The target is a PqqD family protein from the Bacteroidota/Chlorobiota group.

Target sequence: MEMFKKKNIYEGLNLLDLKPVRTFEFVIQDDYKVTLLIPKFRDKILGKYLQPIIKKKFFKVKLDTLGSFVWLNCDGQTTVRELAEKLKKQFGDAAEPADERVARFIQQLYRGDCITFNI

Starting binder sequence: DDNVEDILDFLRILAKVAKNKKIYDKFKSLAEKVKSKEKKKDDEIGFSVYLNLIDFFYEINKLKSALEEEFEKSQ

Structure prediction before any mutation:
């Protein structure tokens, strides 16, 4: 059996028109930055046998101010284009180049299963 | 920094149970990449620093899936 590959079911679509939706839990810290809780195991066979020896069930990934803002707006109703516009409006030059940075961040979140997309 | 050590610990555990040398070597190679990124201090606060961790998470998930298949076959 071949290894599972993440299929690009969005091939032929413009990323900027997709609407990201969060898939993992997160915590908003006291400094208002988001910490992602990325499960080390999901209901899989390795988790059954290895979970008892793993001290921490999640990887904790703290996002910076800009990343936290984008993440919180990944509500399944906001396009990537709109995310970049919101980021630029909120943070001005500190967000630039906003389109490129948001698009890259969204693609990386998708590769890491942190988001999916509403179409 | 706690994340880097946690990731390395997790990779060691996964490598320990790998019976396939190719999968074992990939876990070891990924661990070296994670160590290499820890030694590069990036003082700039921004997207790219935290995005690198998510990229490692993607690679970890690929290797976990391969290992899970191997483990299932050995049942």
């Amino acid at each position: 059996m071949e290894m599972f590959k993440k299929k690009n079911i969005y091939e032929g679509l413009n990323l900027l028109d997709l609407k990201p939706v969060r898939t993992f839990e997160f915590v908003i810290q006291d400094d208002y930055k988001v910490t992602l809780l990325i499960p080390k195991f999901r209901d899989k066979i390795l988790g059954k046998y290895l979970q008892p020896i793993i001290k921490k069930k999640f990887f904790k990934v703290k996002l910076d101010t800009l990343g936290s803002f984008v993440w919180l707006n990944c509500d399944g109703q906001t396009t990537v284009r709109e995310l970049a516009e919101k980021l630029k409006k909120q943070f001005g030059d500190a967000a630039e180049p906003a389109d490129e940075r948001v698009a890259r961040f969204i693609q990386q979140l998708y590769r890491g299963d942190c988001i999916t997309f509403n179409i | 920094d706690d994340n880097v050590e946690d990731i390395l610990d997790f990779l060691r555990i996964l490598a320990k149970v790998a019976k396939n040398k190719k999968i074992y070597d990939k876990f070891k190679s990924l661990a070296e990449k994670v160590k290499s990124k820890e030694k590069k201090k990036d003082d700039e606060i921004g997207f790219s620093v935290y995005l690198n961790l998510i990229d490692f998470f993607y690679e970890i998930n690929k290797l976990k899936s391969a290992l899970e298949e191997e483990f299932e076959k050995s049942q």

All structures and binding effects described here are model predictions, not experimental findings.

## Variant 1: E68->L

The predicted consequence of E68->L, in the binder's third helix, is preserved binding. The glutamate lies against target K44 and L46, while leucine lies against target I45 and L46. A hydrophobic side chain looks suited to these neighbours, but exchanging one contact for another brings no evident gain. The starting design remains the reference, the best design so far.

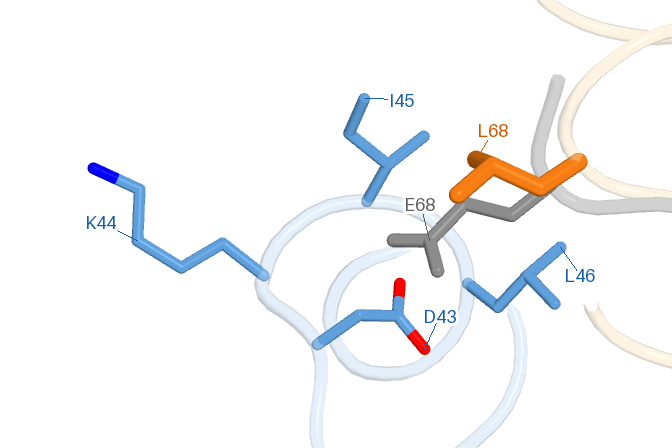
E68->L beside target D43, K44, I45 and L46, with the old side chain gray, the new one orange and target residues blue. Here and below, any dashes link polar atoms that lie close in one sampled model; the description keeps to bonds found in a majority of the models.

## Variant 2: F47->S

Where F47->S is made in the binder's loop, modelled affinity holds steady. Phenylalanine packs against target L66, G67, R101 and F105, and its backbone hydrogen-bonds to target D64. Serine only grazes target residues 61 to 64, and the binder shifts position. New contacts may compensate, including a salt bridge from binder K40 to target D64 and packing of binder I45 on target L66. The edit is not kept.

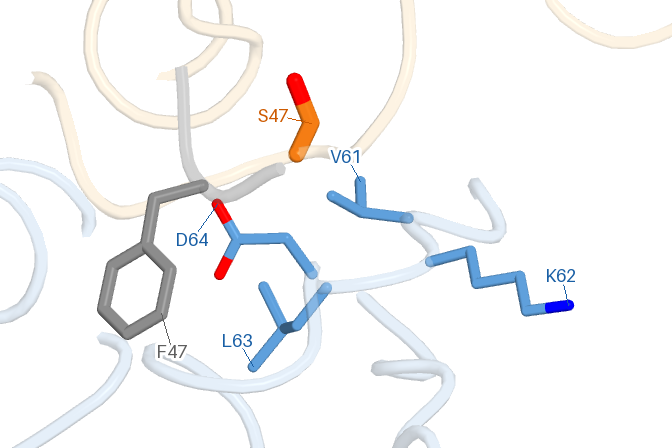
F47->S near target V61, K62, L63 and D64, with the old binder laid onto the new pose.

## Variant 3: I54->V

Carrying I54->V in helix 3, the binder is expected to bind like the reference. Isoleucine touches target Q108 and L109; valine, one carbon shorter, reaches only Q108. Binder Y50 picks up contacts with target L36, V61 and L109, which may cover the loss. The reference keeps I54.

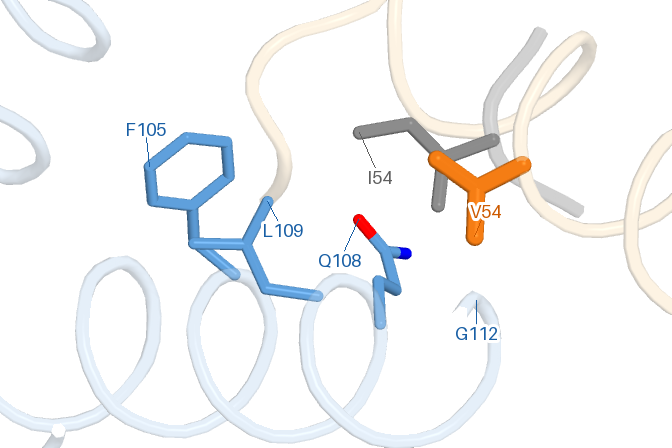
I54->V with target F105, Q108, L109 and G112.

## Variant 4: Y50->D

Modelling the loop edit Y50->D suggests better binding to the target. Tyrosine rests on target K62, L63 and D64, whereas aspartate makes little contact. The gains appear at its neighbours: binder F47 adds a backbone-to-backbone hydrogen bond with target D64, and binder S48 hydrogen-bonds to the backbone of target K62 and packs against L63. Removing the bulky ring plausibly lets the loop settle closer. This variant becomes the reference.

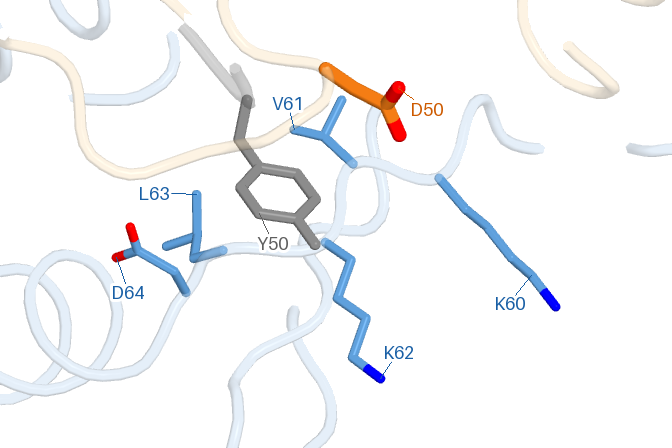
Y50->D alongside target K60 through D64.

## Variant 5: F71->I

F71->I, near the end of helix 3, leaves predicted binding about the same. The ring contacts target I45 and Y49, while isoleucine just brushes target L46. Binder K64 gains a contact with L46, and binder F10 and I13 lose theirs with target I54. The ring's packing therefore seems dispensable, but the edit offers no advantage and is set aside.

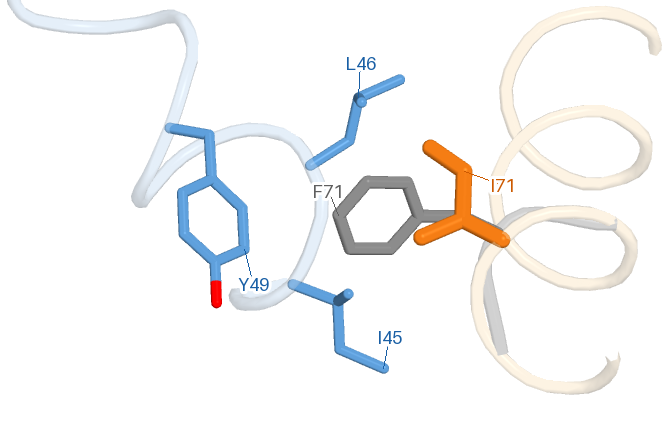
F71->I with target I45, L46 and Y49.

## Variant 6: E59->D

Where E59->D is made in helix 3, computed affinity climbs. In the reference, glutamate only packs against target F4. Aspartate packs against target M3 and F4, hydrogen-bonds to the backbone of both, and forms a salt bridge with target R111, while binder D55 loses its bridge to that arginine. The charge is unchanged, so the benefit probably comes from the shorter side chain placing its carboxylate better. D59 joins D50 in the reference.

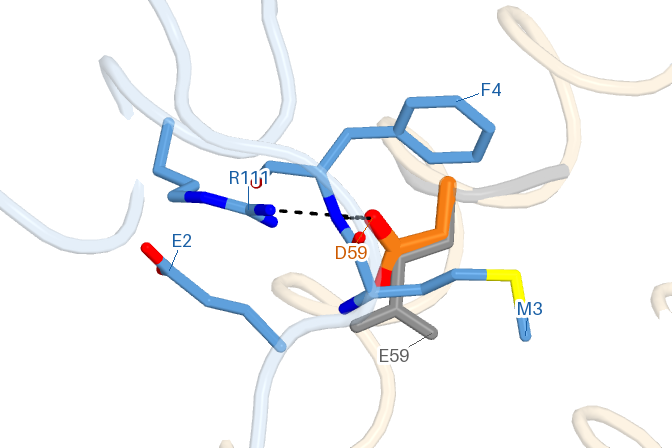
E59->D with target E2, M3, F4 and R111.

## Variant 7: I45->E

With I45->E in its loop, the binder is predicted to bind as the reference does. A backbone hydrogen bond to target R101 gives way to a salt bridge with target R104. Opposite charges pair naturally, but the cost of removing their water can cancel the reward. The binder retains I45.

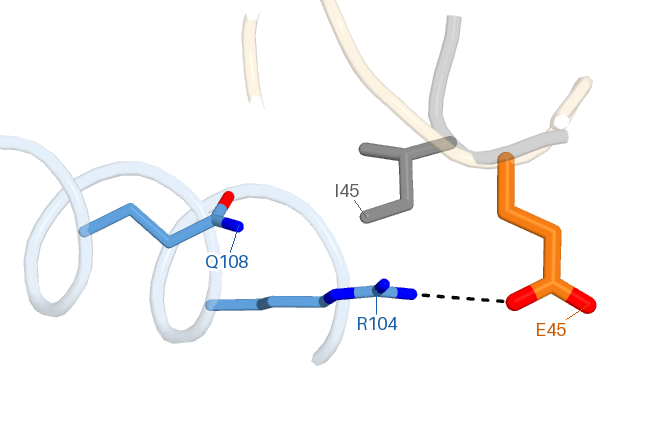
I45->E with target R104 and Q108.

## Variant 8: D55->P

Modelling D55->P in helix 3 suggests much better binding. Aspartate makes a backbone hydrogen bond to target R111; proline instead packs against target Q108 and R111. Binder I45 also gains packing on target R101, and binder F57 a backbone hydrogen bond to target R42. Proline often disrupts helices, but can suit their first turns, and here its rigid ring may hold the binder in a shape that fits. The new reference carries D50, P55 and D59.

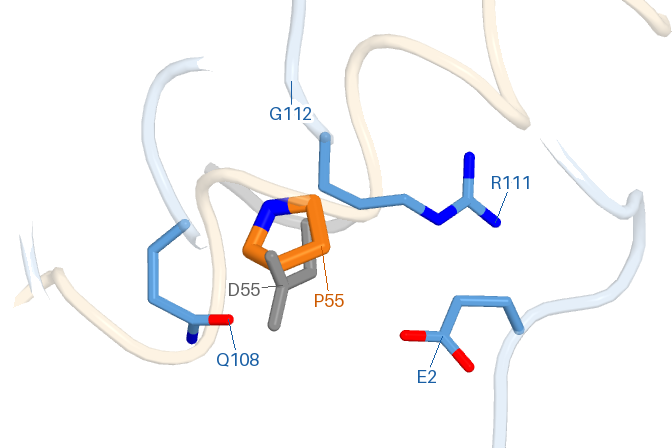
D55->P with target E2, Q108, R111 and G112.

## Variant 9: F47->M

The expected consequence of F47->M is preserved binding. In the current reference, this loop phenylalanine fills a pocket lined by target L66, G67, L87, R101, V102 and F105. Methionine no longer reaches L87 or V102, but keeps the other contacts and both backbone hydrogen bonds to target D64. A flexible hydrophobic chain appears an adequate substitute, though F47 stays.

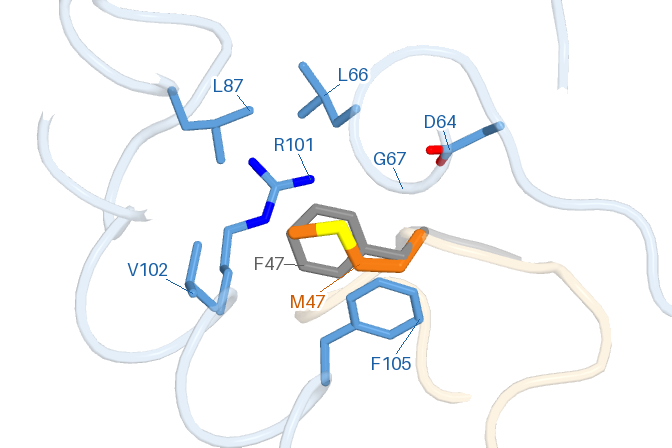
F47->M with target D64, L66, G67, L87, R101, V102 and F105.

## Variant 10: E72->K

Where E72->K is made, at the far end of helix 3, predicted affinity is preserved. Both side chains touch target I45, and neither forms a salt bridge with the target. That probably explains why reversing the charge matters so little. The reference is unchanged.

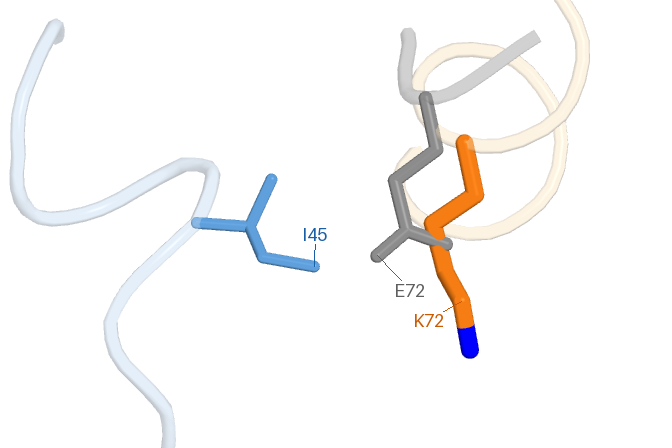
E72->K next to target I45.

## Variant 11: E68->S

Carrying E68->S, the binder is modelled to bind like the reference. This helix 3 glutamate now hydrogen-bonds to the backbone of target L46, but sits near the like charge of target D43. Serine removes both the bond and the repulsion, and packs against target I45 and L46. The effects may cancel, and as with leucine, the position seems permissive. E68 stays.

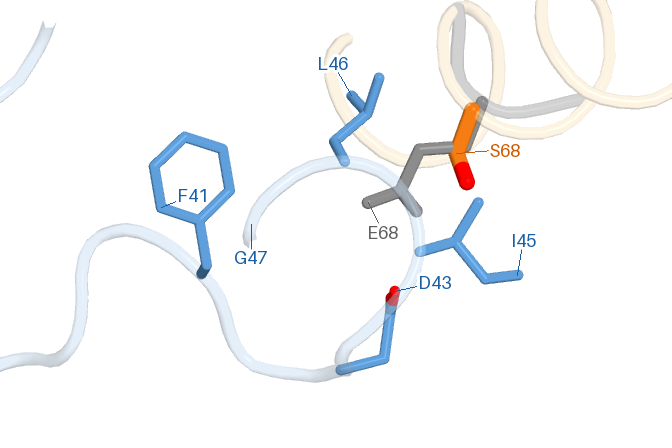
E68->S with target F41, D43, I45, L46 and G47.

## Variant 12: I54->H

Modelling I54->H suggests far poorer binding. In helix 3 of the current reference, isoleucine packs against hydrophobic target V61 and L109. Histidine contacts target Q108 and R111 instead, and binder F47 loses its backbone-to-backbone bond with target D64. Since valine was tolerated earlier, the site likely suits a compact aliphatic group better than a polar ring. The edit is dropped.

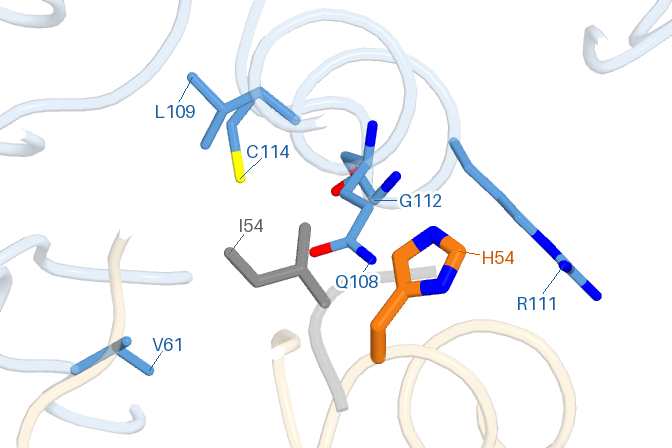
I54->H with target V61, Q108, L109, R111, G112 and C114.

## Variant 13: Y58->L

The predicted consequence of Y58->L, in helix 3, is greatly weakened binding. Tyrosine spans target F4, K6 and R111. Leucine keeps the latter two but loses F4, and a new contact between binder F71 and target I45 does not make up for it. The broad aromatic ring may be needed to engage the target's N-terminal segment and R111 together. Y58 is retained.

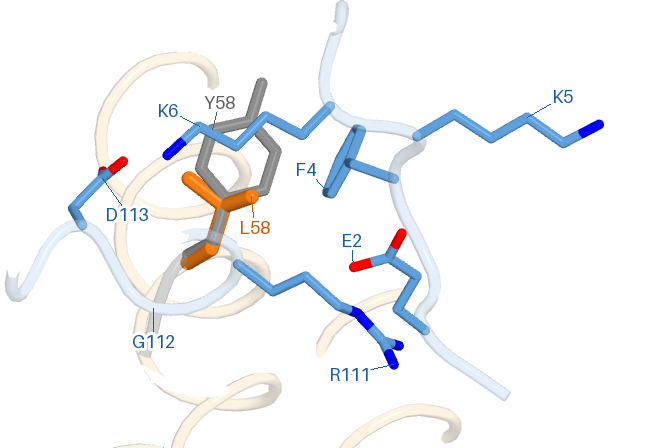
Y58->L with target E2, F4, K5, K6, R111, G112 and D113.

## Variant 14: F57->Q

Where F57->Q is made in helix 3, computed affinity falls sharply. Phenylalanine packs against target I38, F59 and V61, and its backbone hydrogen-bonds to target R42. The glutamine variant yields no reliable bound structure, so its contacts cannot be described. A polar amide is presumably a poor replacement on these hydrophobic strand residues. The reference keeps F57.

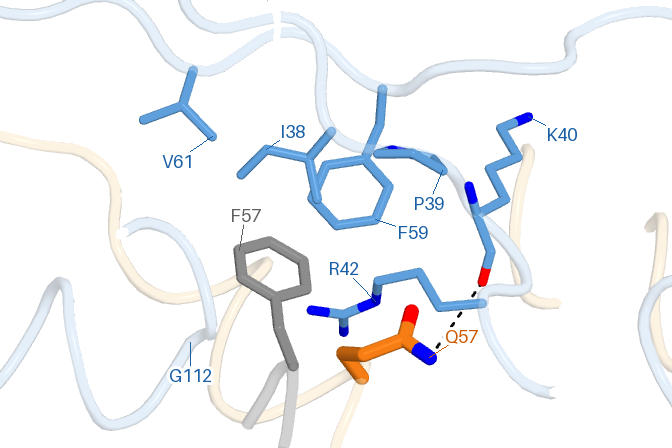
F57->Q with target I38, P39, K40, R42, F59, V61 and G112.

## Variant 15: N3->T

Carrying N3->T in helix 1, the binder is expected to match the reference. Asparagine and threonine both hydrogen-bond to the backbone of target K60, so either small polar residue seems able to serve. Binder F57 gains a contact with target G112, without apparent benefit. N3 stays.

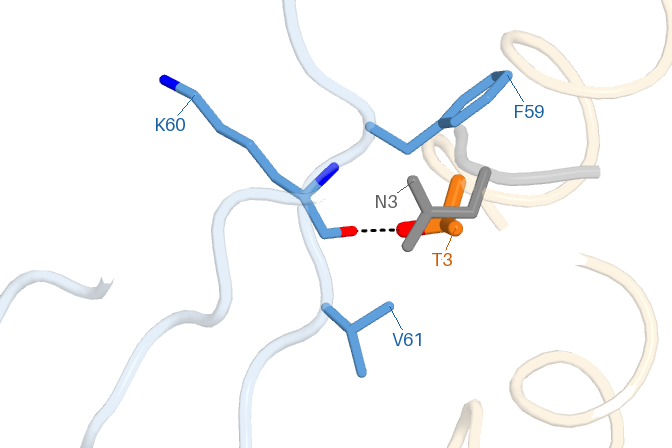
N3->T with target F59, K60 and V61.

## Variant 16: F47->L

Modelling F47->L in the loop suggests poorer binding. Like methionine, leucine keeps target L66, G67, R101 and F105 and loses L87 and V102. Unlike methionine, it also gives up one of the two backbone hydrogen bonds to target D64. Its branched shape may seat the loop less well. Serine lost more contacts without penalty, but in an earlier design and a shifted pose. F47 is retained.

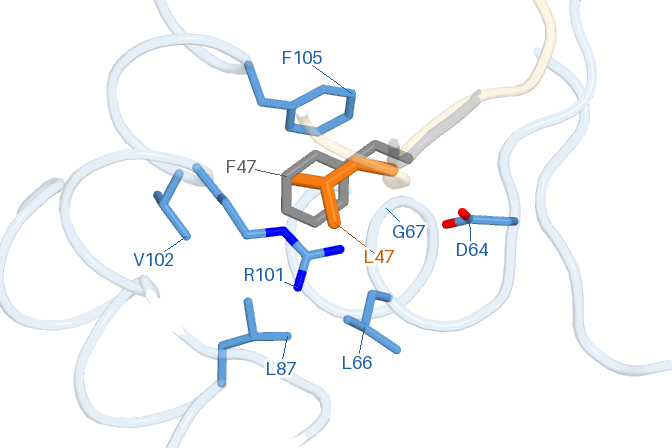
F47->L with target D64, L66, G67, L87, R101, V102 and F105.

## Variant 17: I7->L

I7->L, in helix 1, weakens predicted binding. Both isomers pack against target F59, so the contacts do not explain the difference. Moving the branch point might alter the fit against that ring or within the binder itself. The edit is not carried forward.

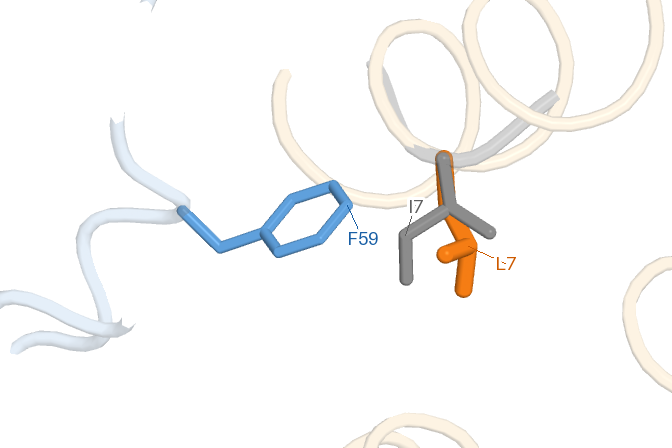
I7->L against target F59.

## Variant 18: K33->V

Where K33->V is made in helix 2, modelled affinity is preserved. Lysine touches target M3, and valine touches target M1 instead. Trading one methionine contact for another at a probably mobile chain end seems to matter little. The reference stands.

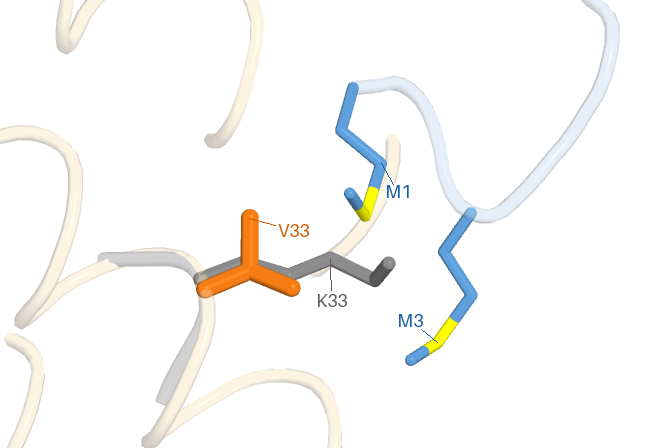
K33->V with target M1 and M3.

## The resulting design

The best design carries Y50->D, D55->P and E59->D. It is predicted to bind far better than the starting design, with a confidently modelled interface.

Final binder sequence: DDNVEDILDFLRILAKVAKNKKIYDKFKSLAEKVKSKEKKKDDEIGFSVDLNLIPFFYDINKLKSALEEEFEKSQ

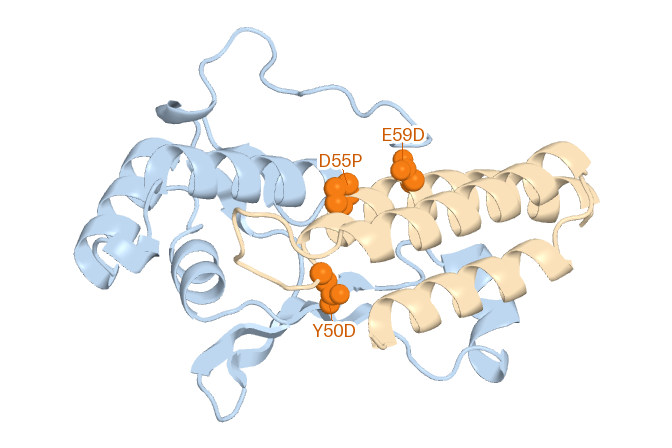
The final complex, with the target pale blue, the binder pale orange and side chains that differ from the start shown as orange spheres.

## What this target wants

The predictions favor a hydrophobic centre on binder helix 3: phenylalanine at 57 against target I38, F59 and V61, a compact aliphatic residue at 54 against target V61 and L109, and tyrosine at 58 across target F4, K6 and R111. Beside these, they favor proline at 55 and aspartate at 59, which links the target's N-terminal backbone to R111.

In the binder's loop, they favor phenylalanine or methionine at 47, with backbone hydrogen bonds to target D64, and aspartate over tyrosine at 50. In helix 1, isoleucine is preferred at 7, and either asparagine or threonine serves at 3.

The substitutions to avoid, by these predictions, are histidine at 54, glutamine at 57 and leucine at 58, and less severely leucine at 7 or 47. Binder positions 33, 45, 68, 71 and 72 tolerate the edits tried but gain nothing from them.